Antibody Fv variants against a DUF718 domain-containing protein

Target, a DUF718 domain-containing protein from Pseudomonadota (residues unprefixed): MEFCNAVRAKVKEGCEEEYLEINKGFENLPGQKMSRLFKTGDRTYCYIGIWESEEAIAAQRDAMIANLDKMRHVLEELSPELGVTDPVSGTVVLDYDG

Starting Fv (heavy chain H:, light chain L:, each numbered sequentially): VH: QVQLQQSGPRLVRPSQTLSLTCAISGDSSTSGNVWWSWIRQSPSRGLEWLGRTHQSDSERNYYAVSVKSRITVNPDTSRNQFTLQLNSVTPEDTALYYCARNVGGLLGGPRFGYWGQGTLVTVSS VL: QSALTQPASVSGSPGQSITISCTGTSSDGDKYSAVSWYQQHPDKAPKVLLYDYSQRPSGVSSRFSGSKSGNTASLTISGLQAEDQADYHCSSLDITNQNVFGGGTKLTVL

Co-folded model of the target and the binder:
Amino acid sequence: MEFCNAVRAKVKEGCEEEYLEINKGFENLPGQKMSRLFKTGDRTYCYIGIWESEEAIAAQRDAMIANLDKMRHVLEELSPELGVTDPVSGTVVLDYDG
Amino acid sequence: QVQLQQSGPRLVRPSQTLSLTCAISGDSSTSGNVWWSWIRQSPSRGLEWLGRTHQSDSERNYYAVSVKSRITVNPDTSRNQFTLQLNSVTPEDTALYYCARNVGGLLGGPRFGYWGQGTLVTVSS
Amino acid sequence: QSALTQPASVSGSPGQSITISCTGTSSDGDKYSAVSWYQQHPDKAPKVLLYDYSQRPSGVSSRFSGSKSGNTASLTISGLQAEDQADYHCSSLDITNQNVFGGGTKLTVL
Repeated sequence: MEFCNAVRAKVKEGCEEEYLEINKGFENLPGQKMSRLFKTGDRTYCYIGIWESEEAIAAQRDAMIANLDKMRHVLEELSPELGVTDPVSGTVVLDYDG
Repeated sequence: QVQLQQSGPRLVRPSQTLSLTCAISGDSSTSGNVWWSWIRQSPSRGLEWLGRTHQSDSERNYYAVSVKSRITVNPDTSRNQFTLQLNSVTPEDTALYYCARNVGGLLGGPRFGYWGQGTLVTVSS
Repeated sequence: QSALTQPASVSGSPGQSITISCTGTSSDGDKYSAVSWYQQHPDKAPKVLLYDYSQRPSGVSSRFSGSKSGNTASLTISGLQAEDQADYHCSSLDITNQNVFGGGTKLTVL
């Protein structure tokens, strides 16, 4: 079954251009079917990925942290518990693709 | 600040079910995935993760292979707690049991940011 | 089945730096997730020191740092102090979402 993750973040003041430049350098990881990065508000963004399966994304956790490490310096701390990202994930339960 | 308080019996007979409860208090507002885990510790095996359950989806459970046939971890959001049931215990299940909260939603790996105080459970006749 | 290997014990003198390794086996063919590190004093619950290899939660001393190379994560404690004497554990997730711990390392400060 397909699996989806979403990662919310807030970019430091003055750093949005650098953030987008870094993200332009990322490629879909093995097992990732698509991804999008969209703006949600003032300096706030959400990444979304659709994966072949939960196993597919699990195999890429280290690679995802390596990508995050390249951009931590432009991200604002969301909270002490979350750090710089607010991730959520789950099994795709409905596919509205016509 | 999140606090975890454990309760349950400290002596269990072989073949019975070990049941422990972890009560959660403090700030429960979070926008990420939250997972609740049980971990035990013994001199012979060190720290051993037993299983975890998702805070909001009781069907999202992962269990250690070594106990998969005997374990259930359940959230109880109405009482702000979660539980461990380990069936058919033997003396090899004697250990110090911890509950823990995974923070960061398991994005890149585990982060057990909050732990209960520990409950030493002895399995003997 | 996945396992993380740590040295059983490490020792150092006050003021020295020491490093504790955590190495994943390749028996399952796949890489582990990023590693987290925990300090445990006697009769206390573990306390997270590092997550995502090298990220320090608020309140953790900058004397604790982390890195990775290949299948090995490392915890480095600089400026060793008597209160650093404790057990140290690493943890990761395998590809089947099983959480694994290393065997633990007893640090003695001499």

Every structure and binding outcome described here is computed, and none comes from a measurement.

Mutant 1. H:Y114->P, L:A34->L and L:Y53->D together are strongly disfavored by the calculation relative to the starting design. Originally, L:Y53 in CDR-L2 lies against D62 and hydrogen-bonds to it, while H:Y114 (CDR-H3) grazes E81 and L:A34 (CDR-L1) grazes I65. The mutant cannot be placed reliably on the target. An aspartate facing D62 may be repelled, although the three effects cannot be separated.

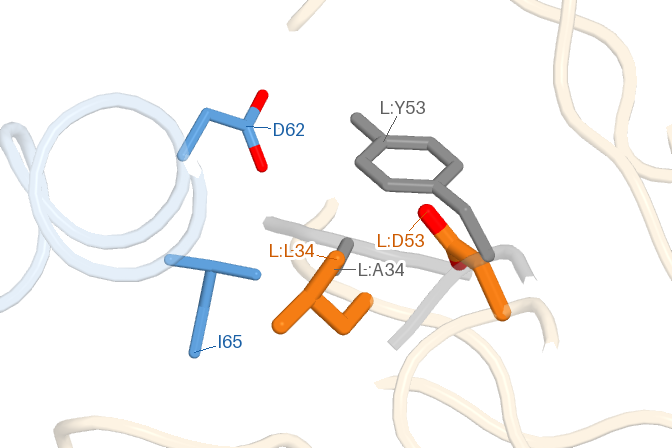
L:A34->L and L:Y53->D near D62 and I65, with old side chains gray, new ones orange and target residues blue. Here and below, any dashes link polar atoms that lie close in one sampled model; the text follows the consensus of the predictions, so the two can differ.

Mutant 2. With L:D52->V, the Fv is predicted to bind far more weakly. This CDR-L2 aspartate rests on I65 and forms a salt bridge with R72. Valine cannot supply the negative charge, which may be why no dependable binding mode emerges.

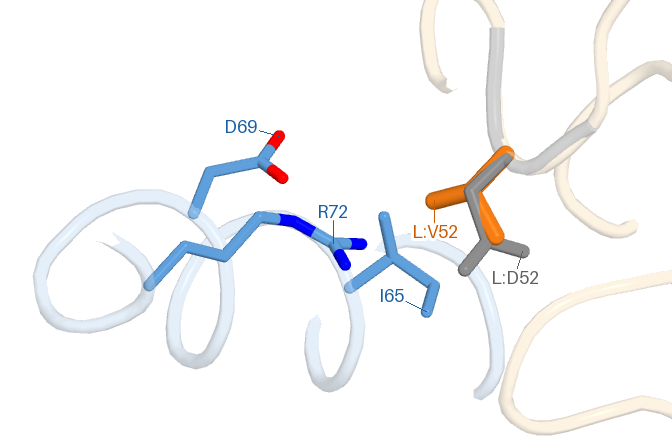
L:D52->V overlaid on the earlier pose, with target I65, D69 and R72.

Mutant 3. The calculation strongly disfavors H:R111->N. The CDR-H3 arginine donates a hydrogen bond to the backbone of E81, whereas the mutant's placement is uncertain. Asparagine is also a donor but is probably too short to reach.

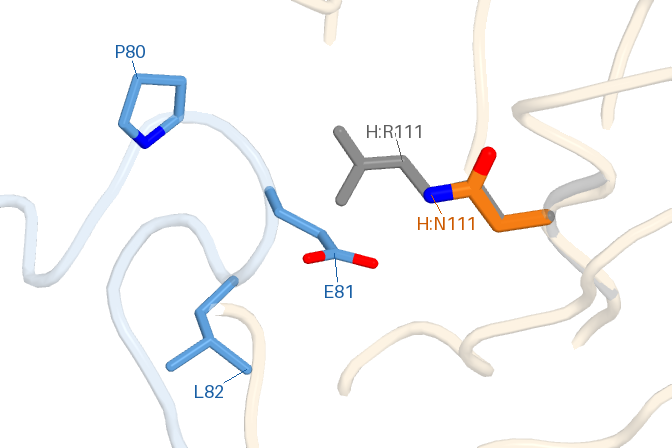
H:R111->N superimposed on the earlier pose, beside target P80, E81 and L82.

Mutant 4. H:R111->L is also predicted to bind much more weakly, again without a trustworthy pose. A leucine side chain cannot hydrogen-bond to the E81 backbone. Together with mutant 3, this suggests that the position needs both reach and a donor group, and perhaps positive charge.

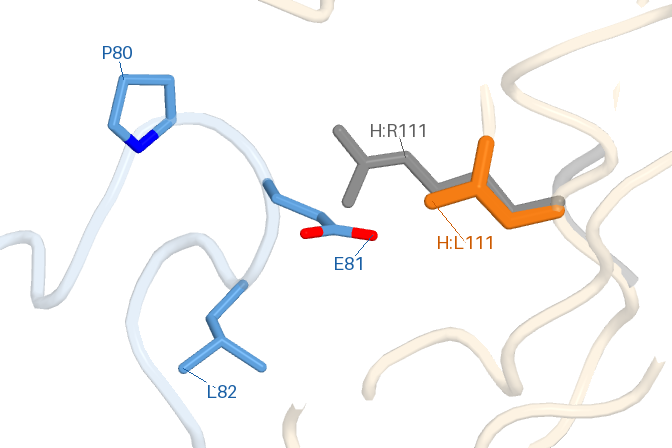
H:R111->L superimposed on the earlier pose, beside target P80, E81 and L82.

Mutant 5. L:Y51->W leaves predicted binding about the same. This framework position trades a glancing contact with G83 for one with P80, so neither aromatic ring appears to contribute much. The starting design remains the current lead.

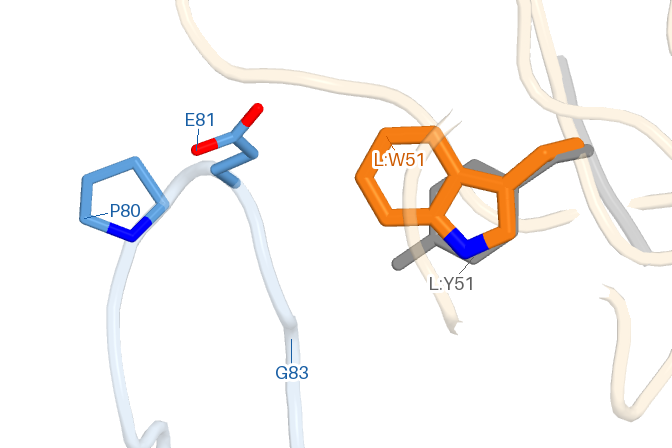
L:Y51->W with target P80, E81 and G83.

Mutant 6. L:N97->P is favored by the calculation and becomes the current lead. The CDR-L3 asparagine's hydrogen bond to R61 gives way to proline packing against E54. H:L106 and H:L107 lose their backbone hydrogen bonds to R61, but H:L106 now meets I57, L:I95 meets A58, and the L:A34 backbone bonds to D62. The benefit may come from this wider resettling against the target's helical residues.

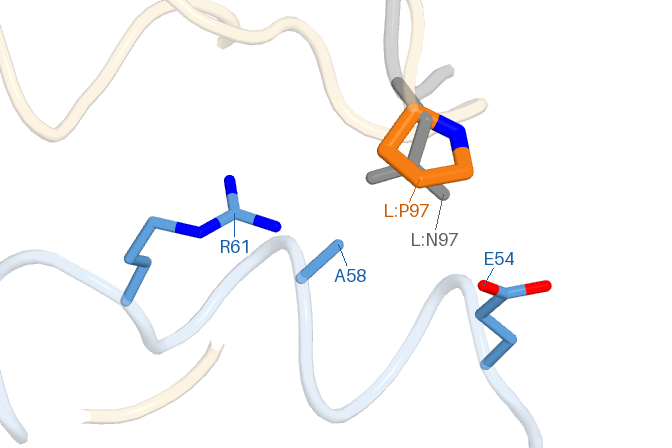
L:N97->P with target E54, A58 and R61.

Mutant 7. Combining H:Y114->V, L:S33->K and L:L93->F gives an Fv predicted to bind more weakly than the current lead. Valine loses the tyrosine's light touch on E81, although H:R101 gains packing there. In CDR-L1, lysine lies against A59 and R61 but lacks serine's hydrogen bond to R61. In CDR-L3, phenylalanine contacts R61 as leucine does. A positive charge beside R61 is a plausible cost, but no change is isolated.

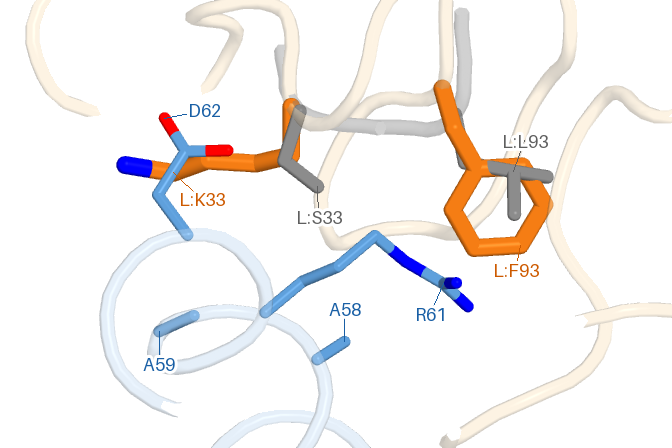
L:S33->K and L:L93->F with target A58, A59, R61 and D62.

Mutant 8. L:P97->V is heavily disfavored by the calculation. Proline sits against E54, while valine yields no reliable complex. Its branched side chain offers neither proline's backbone constraint nor asparagine's hydrogen bond, which may explain the result.

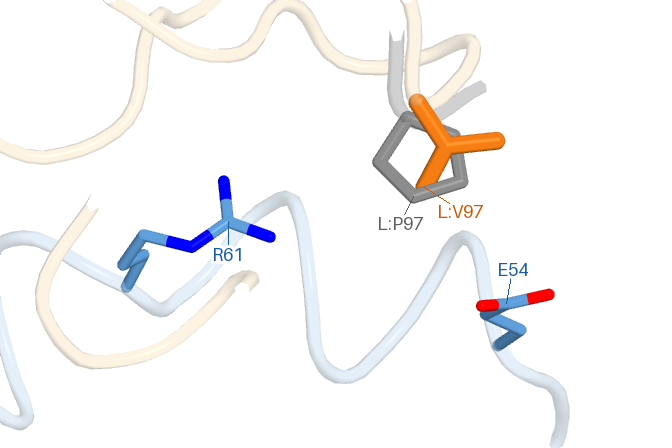
L:P97->V overlaid on the earlier pose, with target E54 and R61.

Mutant 9. After H:L107->V, the Fv is predicted to bind more weakly. The CDR-H3 leucine reaches target V7, M64 and L68, and its backbone hydrogen-bonds to T85. Valine instead sits among I57, R61, M64 and I65. H:L106 and L:K31 gain backbone bonds to R61, but H:Y62 loses E54 and H:L106 loses I57. The shorter side chain seems to seat the loop differently, at the expense of other contacts.

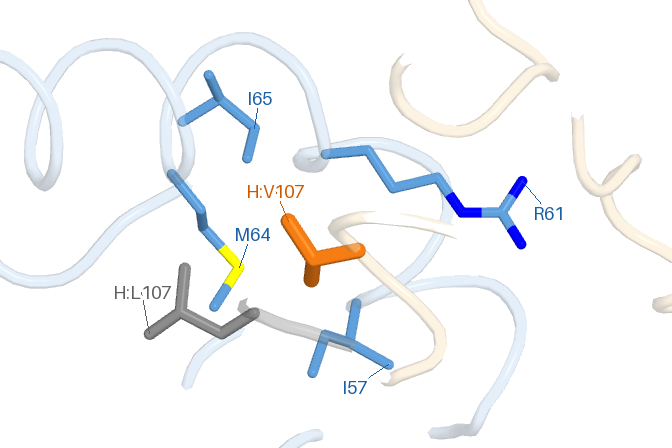
H:L107->V with target I57, R61, M64 and I65, the earlier binder overlaid on the new pose.

Mutant 10. L:L93->I is predicted to bind more tightly and joins L:P97 in the current lead. Both isomers lie against R61. H:L106 regains its backbone hydrogen bond to R61, while L:P97 loosens from E54. Moving the side-chain branch may adjust the fit around the target arginine.

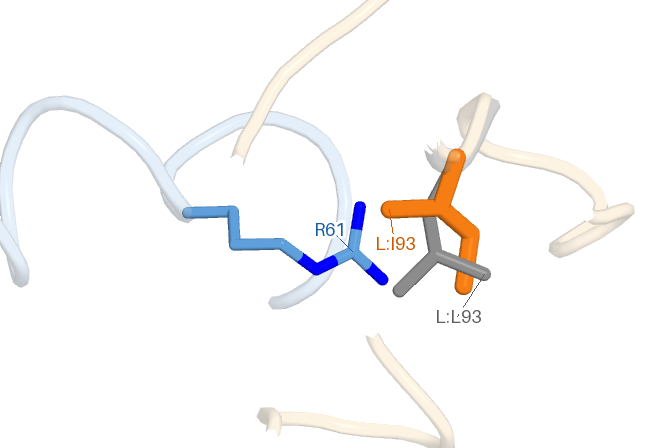
L:L93->I beside target R61.

Mutant 11. The calculation strongly disfavors the combination of H:R60->Y, H:R111->Y and L:D52->E. In the current lead, H:R60 (CDR-H2) hydrogen-bonds to the S89 backbone, H:R111 bonds to the E81 and L82 backbones, and L:D52 pairs with R72. No credible pose results. Disturbing these polar anchors at once is the likely cause, and whether glutamate alone would be tolerated remains open.

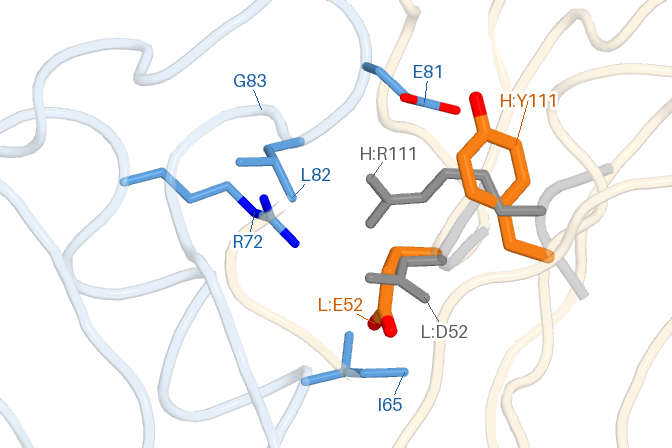
L:D52->E and H:R111->Y overlaid on the earlier pose, with target I65, R72, E81, L82 and G83.

Mutant 12. H:G109->L is neither favored nor disfavored to any clear degree and is not retained. The CDR-H3 glycine has no persistent target contact, and leucine only brushes R61. L:I95 gains contact with E55, without evident benefit.

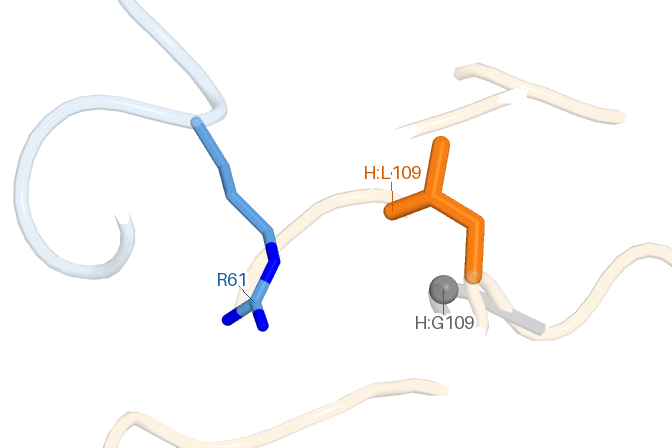
H:G109->L beside target R61.

Mutant 13. An Fv carrying H:V103->K, L:Y51->T and L:Q55->W is predicted to bind far more weakly. In the current lead, H:V103 (CDR-H3) rests on E81, L:Y51 skims L82 and G83, and L:Q55 (CDR-L2) lies along R72. The mutant's position on the target is unresolved. Lysine or tryptophan might crowd these sites, but the contacts do not identify a cause.

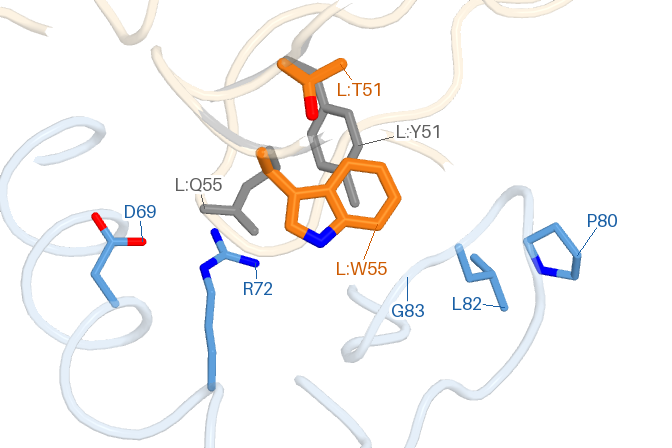
L:Q55->W and L:Y51->T overlaid on the earlier pose, with target D69, R72, P80, L82 and G83.

Mutant 14. L:D52->M is strongly disfavored by the calculation. Methionine keeps neither the R72 salt bridge nor the I65 contact. The Fv shifts, with H:L106 leaving M64 and H:L107 leaving F3 and A58. As in mutant 2, a hydrophobic side chain appears unable to replace the carboxylate as an anchor.

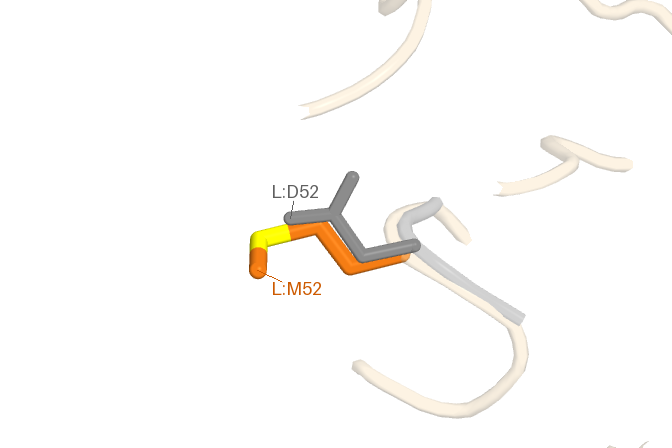
L:D52->M, with the earlier binder overlaid on the new pose and no target residue near enough to draw.

Mutant 15. On its own, L:A34->L is predicted to bind more weakly. Alanine touches R61 and bonds to D62 through its backbone, whereas leucine touches R61 and I65 without that bond. The salt bridge from framework L:K68 to D62 and the hydrogen bond from L:S33 to R61 also disappear. New hydrogen bonds from L:S58 to E77 and from the L:D94 backbone to R61 apparently do not compensate. The added bulk probably disrupts the fit around D62.

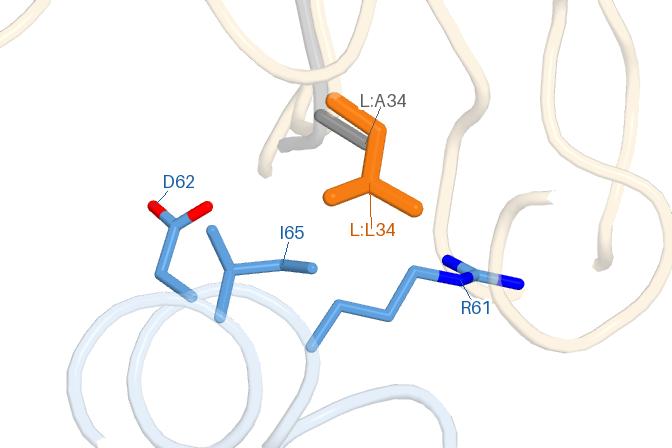
L:A34->L with target R61, D62 and I65.

Mutant 16. H:P110->D, L:I95->T and L:P97->N are jointly favored by the calculation and are all kept. In CDR-H3, a proline with no lasting target contact becomes an aspartate that forms a salt bridge with R61. In CDR-L3, threonine retains isoleucine's contact with A59 but not A58, and the restored asparagine hydrogen-bonds to R61 where proline only grazes E54 and R61. R61 also gains a bond to the L:D94 backbone, while losing its bond to H:L106 and its contacts with L:S33. Charge pairing is an attractive explanation, but no single change can be credited.

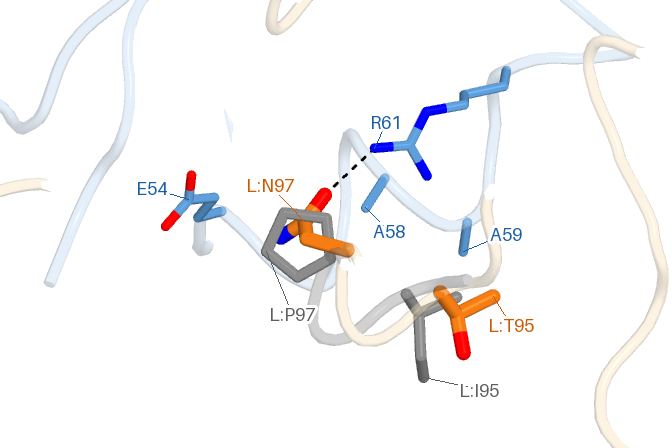
L:I95->T and L:P97->N with target E54, A58, A59 and R61.

Mutant 16 is the best design overall and is predicted to bind far more tightly than the start, with a confidently modelled interface. Its net changes are H:P110->D, L:L93->I and L:I95->T.

Final Fv: VH: QVQLQQSGPRLVRPSQTLSLTCAISGDSSTSGNVWWSWIRQSPSRGLEWLGRTHQSDSERNYYAVSVKSRITVNPDTSRNQFTLQLNSVTPEDTALYYCARNVGGLLGGDRFGYWGQGTLVTVSS VL: QSALTQPASVSGSPGQSITISCTGTSSDGDKYSAVSWYQQHPDKAPKVLLYDYSQRPSGVSSRFSGSKSGNTASLTISGLQAEDQADYHCSSIDTTNQNVFGGGTKLTVL

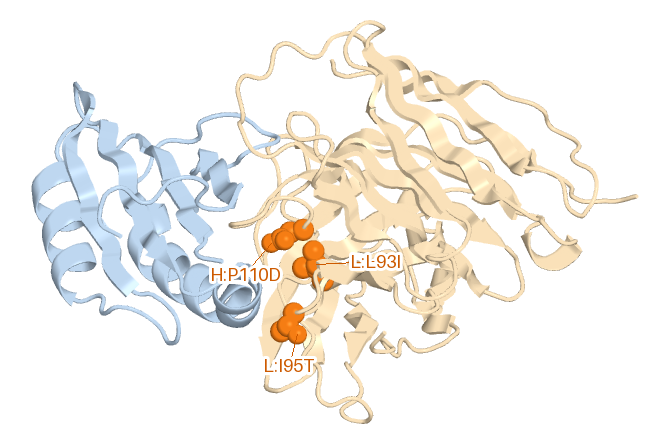
The whole final complex, with the target pale blue, the Fv pale orange and side chains that differ from the start as orange spheres.

The predictions favor a binder that gives this target's charged residues complementary partners. R61 is surrounded by acidic H:D110, hydrogen bonds from L:N97 and the L:D94 backbone, and aliphatic L:I93. R72 pairs with the carboxylate of L:D52. D62 is held by L:Y53, basic L:K68 and the backbone of the small L:A34. The E81 loop takes two arginines, H:R101 for its side chain and H:R111 for its backbone. Hydrophobic H:L106 and H:L107 cover F3, I57, A58 and M64, while H:S31, H:R60 and H:Y62 hydrogen-bond to D86, S89 and E54, respectively.

The predictions disfavor hydrophobic replacements for L:D52, shorter neutral side chains at H:R111, added bulk at L:A34, and valine in place of H:L107 or at light-chain position 97. Enlarging the marginal positions L:Y51 and H:G109 brings no predicted gain.